# Fitting a minibinder to an actinomycete hydrolase

The surface this binder covers is mostly loops, with a few helical residues, and it mixes aromatic side chains with acidic ones. It belongs to an alpha/beta hydrolase fold protein from Actinomycetes. The binder is a 65-residue minibinder.

Target sequence: MDIILVPGFWLNASAWDAVTPPLVAAGHTVHPLTLPGMGSVEEDRSGITFEDHVAAVVEALDALGPDASVALVGHSGGGAVIHAVADRRPDRIARNVYVDALPIGDGGVINDELPVVDGEIPLPDWSVFDDADLVDLDDELRARFRAQAVPTPARVASDPVRLTVERRYDVPSTVIACEVFEGFESPTQMYRHFMDAGHPYTAELAAMRDLEIVDLPTGHWPMLTRPTELGEAIAAAVARA

Starting binder sequence: MRWYTFSEIAAILKLRGFYFDSVSYEGDIDILRFKNDKGKIVTLRLFRKRFFPKLRYRLISAEVS

Predicted starting complex, target first:
Amino acid sequence: MDIILVPGFWLNASAWDAVTPPLVAAGHTVHPLTLPGMGSVEEDRSGITFEDHVAAVVEALDALGPDASVALVGHSGGGAVIHAVADRRPDRIARNVYVDALPIGDGGVINDELPVVDGEIPLPDWSVFDDADLVDLDDELRARFRAQAVPTPARVASDPVRLTVERRYDVPSTVIACEVFEGFESPTQMYRHFMDAGHPYTAELAAMRDLEIVDLPTGHWPMLTRPTELGEAIAAAVARA
Amino acid sequence: MRWYTFSEIAAILKLRGFYFDSVSYEGDIDILRFKNDKGKIVTLRLFRKRFFPKLRYRLISAEVS
């Protein structure tokens, strides 16, 4: 199967280097993306929009041809991107895999709270993140991440998502959930409570017609902290397609 | 006024013997209920905001029943 890997904020195709070997060993063709503006710190990214990122993934999907079986994998903000691709190409996606990420509904934004500097969002100080986000992210991994990080275009984070096609909910979907919330046995248990309550945070998930939630307890960046296990979890999710 | 994660709130309630029971909401206000082994319920009303990558809460009120 063809697998398109869509990174989240501050990351590009290289973030998937350690995740790729288990997927190739399972017989998949892997396409890690560098989204517009994410190639280097030197790129001008001030005019790059959320829709530019969606369009880049749609272009990669379309380039594989109409007969290819394709899974999309989106980490963090990349989850909103692959969900928007499901709105644009609901019949072309065998499975969407949301890696510590939730789909965002029509009119929502990924984030409008992070500090913006000259049209972009640099990787902030670690103190901005909760302890749960930083689980297993030791000093060596933090130094490596910061050395390779690229600022995110500000409009990617703050542009309202535009979704109009109900058939996006027909795309088979897997959430790989990382945070274990206090008082729950697993990340899945917490999400199920919020979904059962009809909570707006999980509203797009609750609307999915074929949804699997699987646990990978670690921090917010499992491609850095648990890359082998993440690759195996993606392979298992894609095998269900 | 400080903003808290769900887990920070749950840990504070756990020190008092209360465990998460249910969630409901009214607009941008979440209503979190925690219960002890005697059936007492603490109900928290909290302003909710989305902060990267997770929800944050600011306490409005707490009631015991």
């Amino acid at each position: 199967m063809d697998i398109i890997l869509v990174p989240g904020f501050w990351l590009n195709a290289s973030a998937w280097d350690a995740v790729t070997p288990p997927l190739v060993a399972a017989g998949h063709t892997v396409h890690p993306l560098t989204l517009p503006g994410m190639g280097s710190v030197e790129e001008d990214r001030s005019g790059i929009t959320f829709e530019d990122h969606v369009a880049a993934v749609v272009e990669a999907l379309d380039a594989l041809g109409p007969d290819a079986s394709v899974a999309l994998v989106g980490h963090s903000g990349g989850g909103a991107v692959i969900h928007a691709v499901a709105d644009r190409r609901p019949d072309r996606i065998a499975r969407n895999v949301y890696v510590d990420a939730l789909p965002i509904g029509d009119g929502g934004v990924i984030n409008d709270e992070l500090p913006v500097v000259d049209g972009e969002i640099p990787l902030p100080d670690w103190s901005v993140f909760d302890d749960a986000d930083l689980v297993d992210l030791d000093d060596e991994l933090r130094a490596r991440f910061r050395a390779q990080a690229v600022p995110t275009p500000a409009r990617v984070a703050s542009d309202p998502v535009r979704l109009t096609v109900e058939r996006r909910y027909d795309v088979p979907s897997t959430v790989i959930a990382c945070e274990v919330f206090e008082g729950f046995e697993s990340p899945t248990q917490m999400y199920r409570h919020f979904m059962d309550a009809g909570h707006p945070y999980t509203a797009e998930l609750a609307a999915m017609r074929d949804l699997e939630i699987v646990d990978l307890p670690t921090g917010h960046w499992p491609m850095l902290t648990r890359p082998t296990e993440l690759g195996e979890a993606i392979a298992a999710a894609v095998a269900r397609a | 006024m400080r903003w808290y994660t769900f887990s920070e709130i749950a840990a504070i309630l756990k020190l008092r013997g209360f465990y998460f029971d249910s969630v409901s909401y009214e607009g941008d206000i979440d209503i979190l209920r925690f219960k002890n082994d005697k059936g007492k319920i603490v109900t928290l009303r909290l302003f909710r905001k989305r902060f990267f990558p997770k929800l944050r809460y600011r306490l409005i009120s707490a009631e015991v029943s």

All structures and effects on binding here are computed predictions, plausible but never measured. Each round makes replacements in the binder, working from the running best.

## The helix and the edge of strand 3

Is binding to the target enhanced by Phe6Trp, Ala11Arg and Asp21Glu together?

Result: Yes, predicted binding is enhanced, and all three carry forward. In the binder's helix, Trp6 keeps the contacts with target Phe181 and Phe184, reaches Phe194 and Glu182, and hydrogen-bonds to the latter's backbone. Binder Ser7 loses its own bond to that backbone. Arg11 adds a salt bridge to target Asp131, while position 21 stays peripheral. The credit cannot be divided among them.

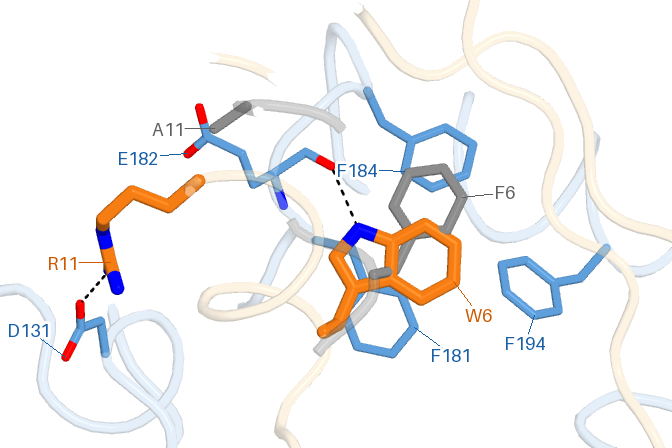
Phe6Trp and Ala11Arg, with old side chains in gray, new ones in orange, and target Asp131, Phe181, Glu182, Phe184 and Phe194 in blue. Each close-up shows one of several predicted models, with close polar atoms joined by dashes; the discussion ignores those that don't recur across predictions.

Should Phe51Ile, in strand 3, be considered a downgrade from the running best?

Result: Yes, a predicted downgrade, so Phe51 stays. Its ring lies against target Glu113, Leu114 and Val128, whereas the shorter isoleucine reaches only Glu113. The lost coverage may matter when nothing else changes to offset it.

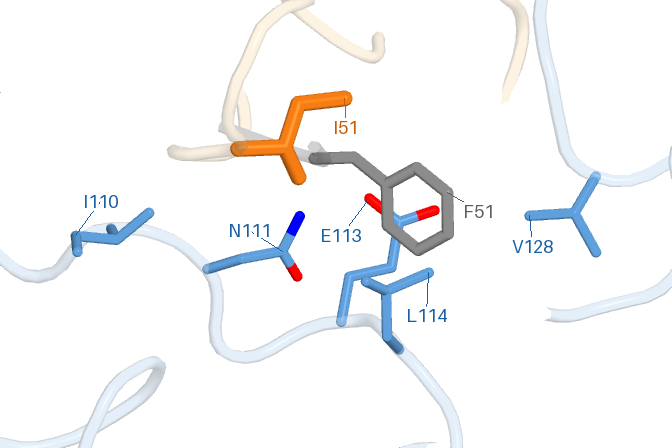
Phe51Ile beside target Glu113, Leu114 and Val128.

## The loop and the strands

Could Phe20His with Phe52Met weaken the interaction?

Result: Unlikely; the pair is predicted to strengthen it and joins the running best. In strand 1, His20 still touches target Phe184, and its polar ring also meets and hydrogen-bonds to target His193. In the binder's loop, Met52 gives up several hydrophobic partners and settles against target Ser76, Ile110 and Asn111. Binder Ser7 also regains its bond to the target backbone. The histidine's hydrogen bond plausibly helps, though it is not tested alone.

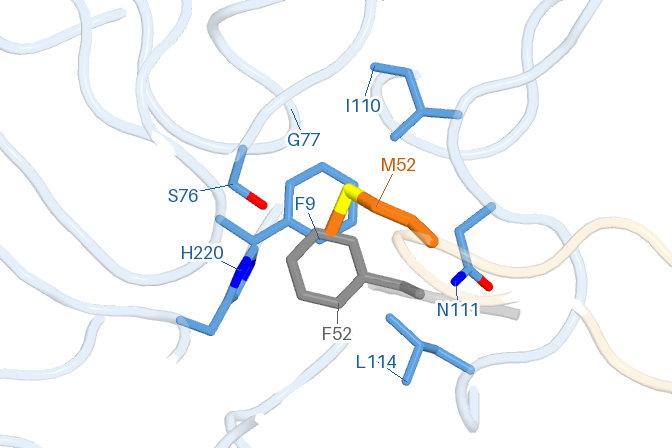
Phe52Met near target Phe9, Ser76, Ile110, Asn111 and Leu114.

Do Trp6Phe, Met52Phe and Arg56Lys enhance binding?

Result: No, modelled binding is essentially unaltered, and the running best stands. Phe6 touches the same target phenylalanines as tryptophan, without the hydrogen bond. Phe52 trades target Asn111 for Ile104, and Lys56 loses the salt bridge to target Asp130. Phenylalanine seems acceptable at binder positions 6 and 52, although opposing effects could cancel.

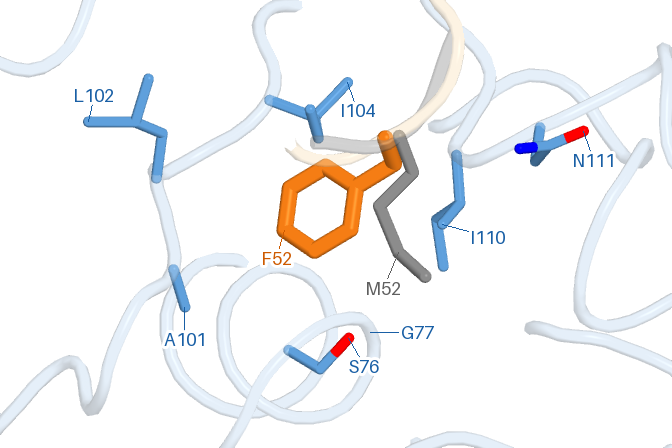
Met52Phe among target Ser76, Ile104, Ile110 and Asn111.

Is the variant with Glu21Asp and Arg48Ala a step down from the running best?

Result: Yes, it is computed to be a step down, and neither replacement is kept. Either acid at position 21 only grazes target His193. Arg48 in strand 3 rests on target His199, a contact alanine cannot maintain. That is the more visible loss, but it does not establish that arginine is required.

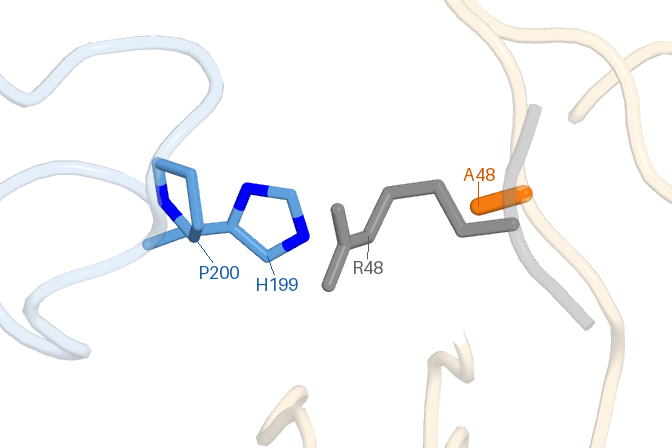
Arg48Ala next to target His199 and Pro200.

Could Val23Gln loosen the binder's hold on the target?

Result: Yes, it is expected to loosen it greatly, so Val23 remains. This strand 1 valine sits against target Phe194. With glutamine there is no reliable placement of the binder, so new contacts cannot be described. A polar amide probably suits this hydrophobic spot poorly.

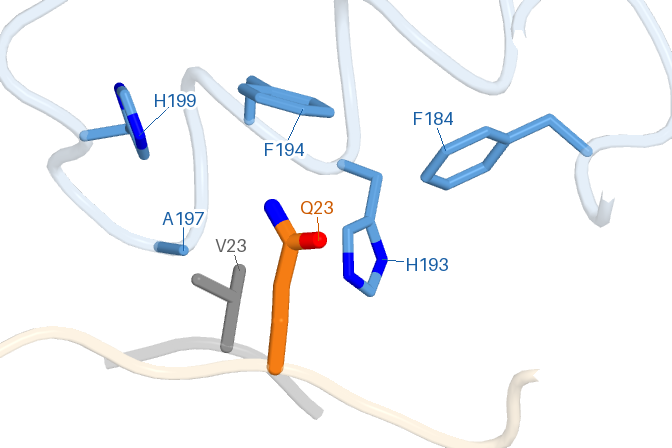
Val23Gln with target His193, Phe194 and Ala197.

## Facing the acidic loops and the His199 region

Is binding improved by Ser7Tyr together with Arg50Gln?

Result: No, predicted binding is greatly diminished, and both are dropped. The binder's small Ser7 hydrogen-bonds to the backbone of target Glu182. Tyr7 bonds to target Asp131 instead, and binder Arg11 loses its packing and salt bridge with Glu182. Position 50 goes from brushing target Asp112 to resting on Tyr201. The bulky tyrosine may unsettle the helix's fit, though Gln50 could share the blame.

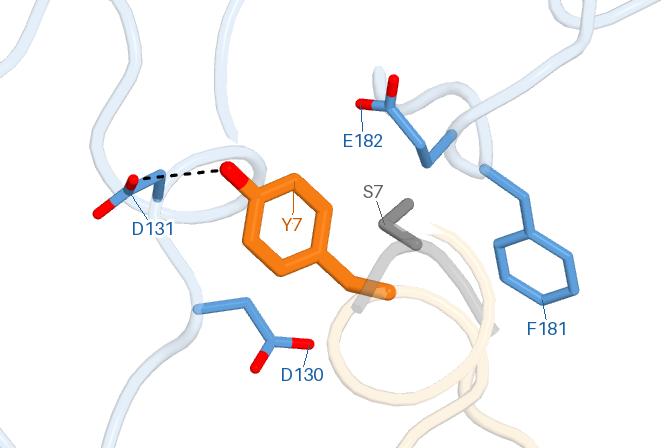
Ser7Tyr near target Asp130, Asp131, Phe181 and Glu182.

Would Arg11Tyr with Tyr25Trp count as a downgrade?

Result: No, the prediction is essentially a lateral move, and the running best is unchanged. Tyr11 still lies against target Glu182 but has no charge to pair with it. In strand 1, Trp25 spreads from target Ala197 to Pro200 while giving up tyrosine's hydrogen bond to the Gly198 backbone. Broader packing may balance the lost polar contacts.

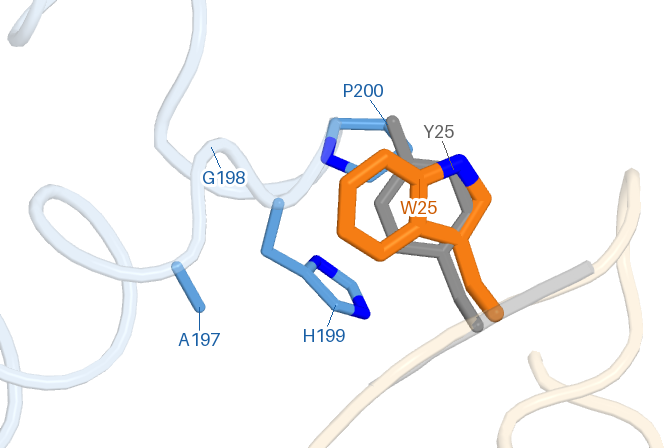
Tyr25Trp alongside target Ala197, Gly198, His199 and Pro200.

Might Tyr25Leu, Asp30Gln and Leu55Tyr weaken the interaction?

Result: Yes, a severe weakening is predicted, and none is adopted. Beforehand, binder Tyr25 and Asp30 both engage target His199, and Leu55 nestles among target Phe181, Phe194 and Tyr201. Afterward, the modelled complex is too uncertain to read. Crowding at position 55 and a poorer grip on His199 are both possible causes.

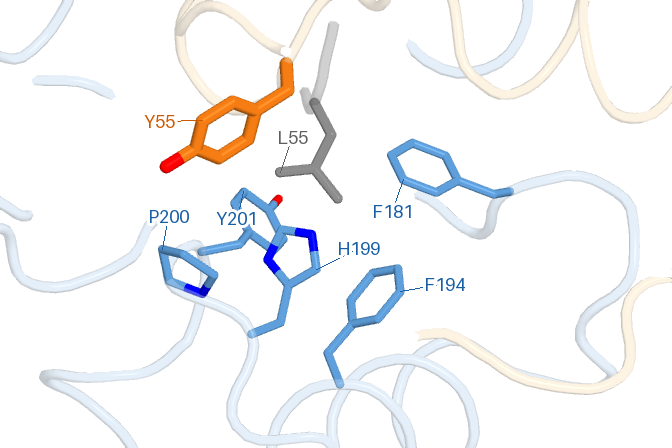
Leu55Tyr with target Phe181, Phe194 and Tyr201.

## Around the turn from strand 3 to strand 4

Does the combination of Arg48Val, Phe51Ser and Lys54Gln enhance binding?

Result: No, computed binding is about the same, and the set is left behind. Val48 lets go of target His199, and Ser51 retains only target Asn111. Gln54 exchanges salt bridges to target Asp133 and Glu179 for a hydrogen bond to Asp130 and contact with Phe181. Binder Thr5 and Arg11 also engage target Asp130. These gains may compensate, so neither Arg48 nor Phe51 looks indispensable to the binder.

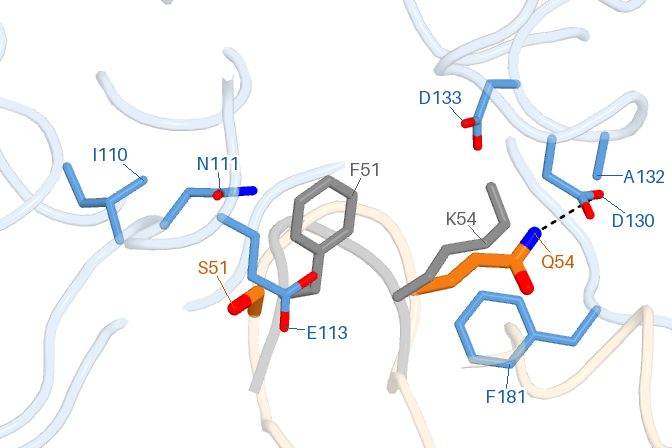
Lys54Gln and Phe51Ser near target Asn111, Glu113, Asp130, Asp133 and Phe181.

Should Pro53His be regarded as a downgrade from the running best?

Result: No, it is a predicted upgrade and carries forward. Both loop residues touch target His220 and hydrogen-bond through their backbone to target Tyr201. Nearby, binder Lys54 gains packing with target Asp133, while Leu55 parts from target Phe181. These small shifts do not clearly explain the improvement.

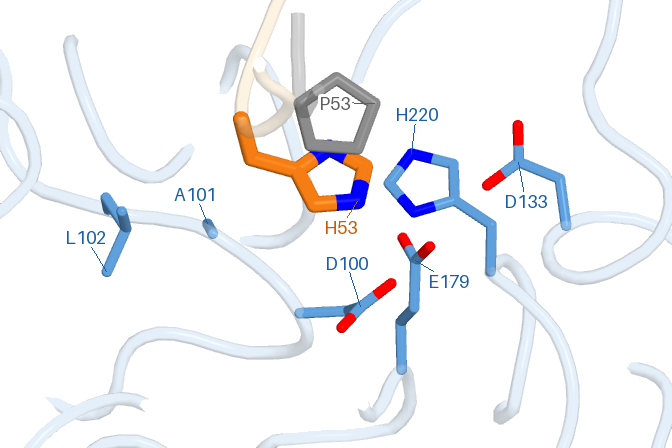
Pro53His near target Asp133, Glu179 and His220.

Could Ser7Lys, Tyr25His and Phe51Trp make the interaction weaker?

Result: Yes, it is modelled as weaker, and the running best stays. Lys7 forms a salt bridge with target Asp131 but abandons Glu182. His25 keeps tyrosine's partners, and Trp51 extends to target Val128 and Phe129. Binder Arg56 loses its salt bridge to target Asp130. The added contacts apparently fail to repay the losses, perhaps chiefly serine's hydrogen bond.

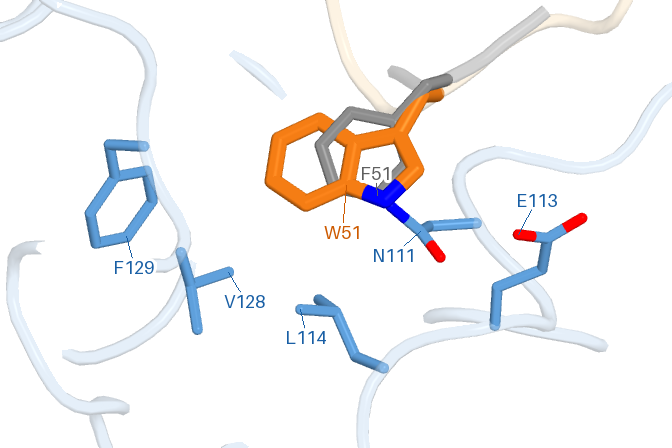
Phe51Trp beside target Glu113, Leu114, Val128 and Phe129.

## The phenylalanine patch and its borders

Is binding to the target enhanced by Trp6Val?

Result: No, predicted binding falls sharply, so Trp6 is retained. Valine touches target Phe184 and Met190 but loses Phe181, Phe194 and the bond to the Glu182 backbone. Binder Ser7 and Ala10 also lose hold of that glutamate. Since phenylalanine is tolerated here in an earlier round, a large aromatic surface probably matters more than tryptophan's hydrogen bond.

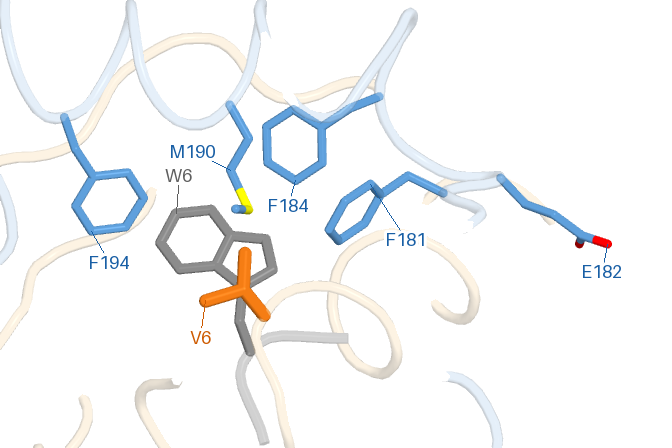
Trp6Val among target Phe181, Glu182, Phe184, Met190 and Phe194.

Does Ser22Leu with Lys54Arg amount to a downgrade?

Result: No, it is computed to be a sideways move, and neither is kept. Position 22 only skims target His193 with either side chain. Arg54 preserves the salt bridges to target Asp133 and Glu179, loses Asp130 and adds contact with Phe181. Either positive residue seems to suit this acidic area.

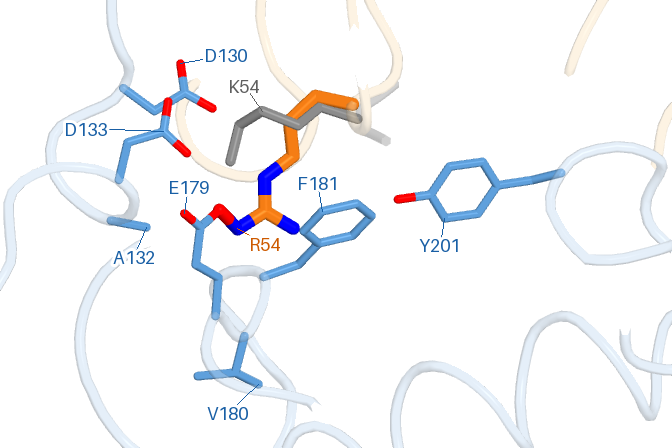
Lys54Arg near target Asp130, Asp133, Glu179 and Phe181.

Could His20Asn, Val23Leu and Leu55Met weaken the interaction?

Result: Yes, they are predicted to weaken it and are set aside. Asn20 keeps the hydrogen bond to target His193 but loses the ring's packing there and on Phe184. Leu23 and Met55 each touch more of the target, including His199, while binder Lys54 loses packing with target Asp130 and Asp133. The missing ring or the altered fit around target Phe194 could be responsible.

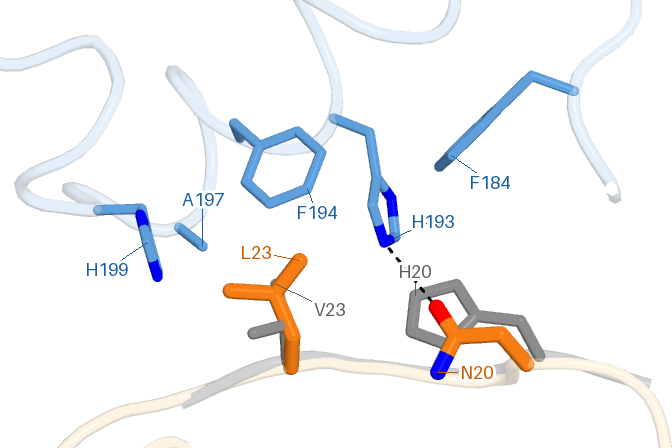
Val23Leu and His20Asn beside target Phe184, His193, Phe194 and His199.

## The whole interface

The best design overall carries Phe6Trp, Ala11Arg, Phe20His, Asp21Glu, Phe52Met and Pro53His. It is predicted to be far better than the start, with a confidently modelled interface.

Final binder sequence: MRWYTWSEIARILKLRGFYHESVSYEGDIDILRFKNDKGKIVTLRLFRKRFMHKLRYRLISAEVS

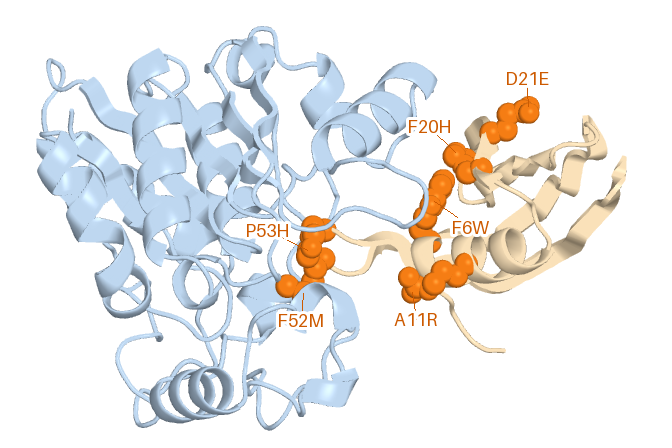
The final complex, with the target pale blue, the binder pale orange and side chains that differ from the start as orange spheres.

The predictions most clearly favor a large aromatic residue at binder position 6, against target Phe181, Phe184 and Phe194, and a compact hydrophobic one at 23. Single replacements also favor histidine over proline at 53 and phenylalanine over isoleucine at 51.

Less certainly, combined replacements favor a small hydrogen-bonding residue at binder position 7, facing target Glu182, and histidine at 20, facing target His193. In the best model, binder Tyr25, Asp30 and Arg48 surround target His199, and Leu55 meets target Phe194 and Tyr201. Positive side chains at binder positions 11, 14, 49, 54 and 56 pair with target acids, though some of these salt bridges appear exchangeable.

The predictions argue against shrinking position 6 to valine or putting a polar amide at 23. They also suggest avoiding bulky residues at 7 and the combination of Tyr25Leu, Asp30Gln and Leu55Tyr.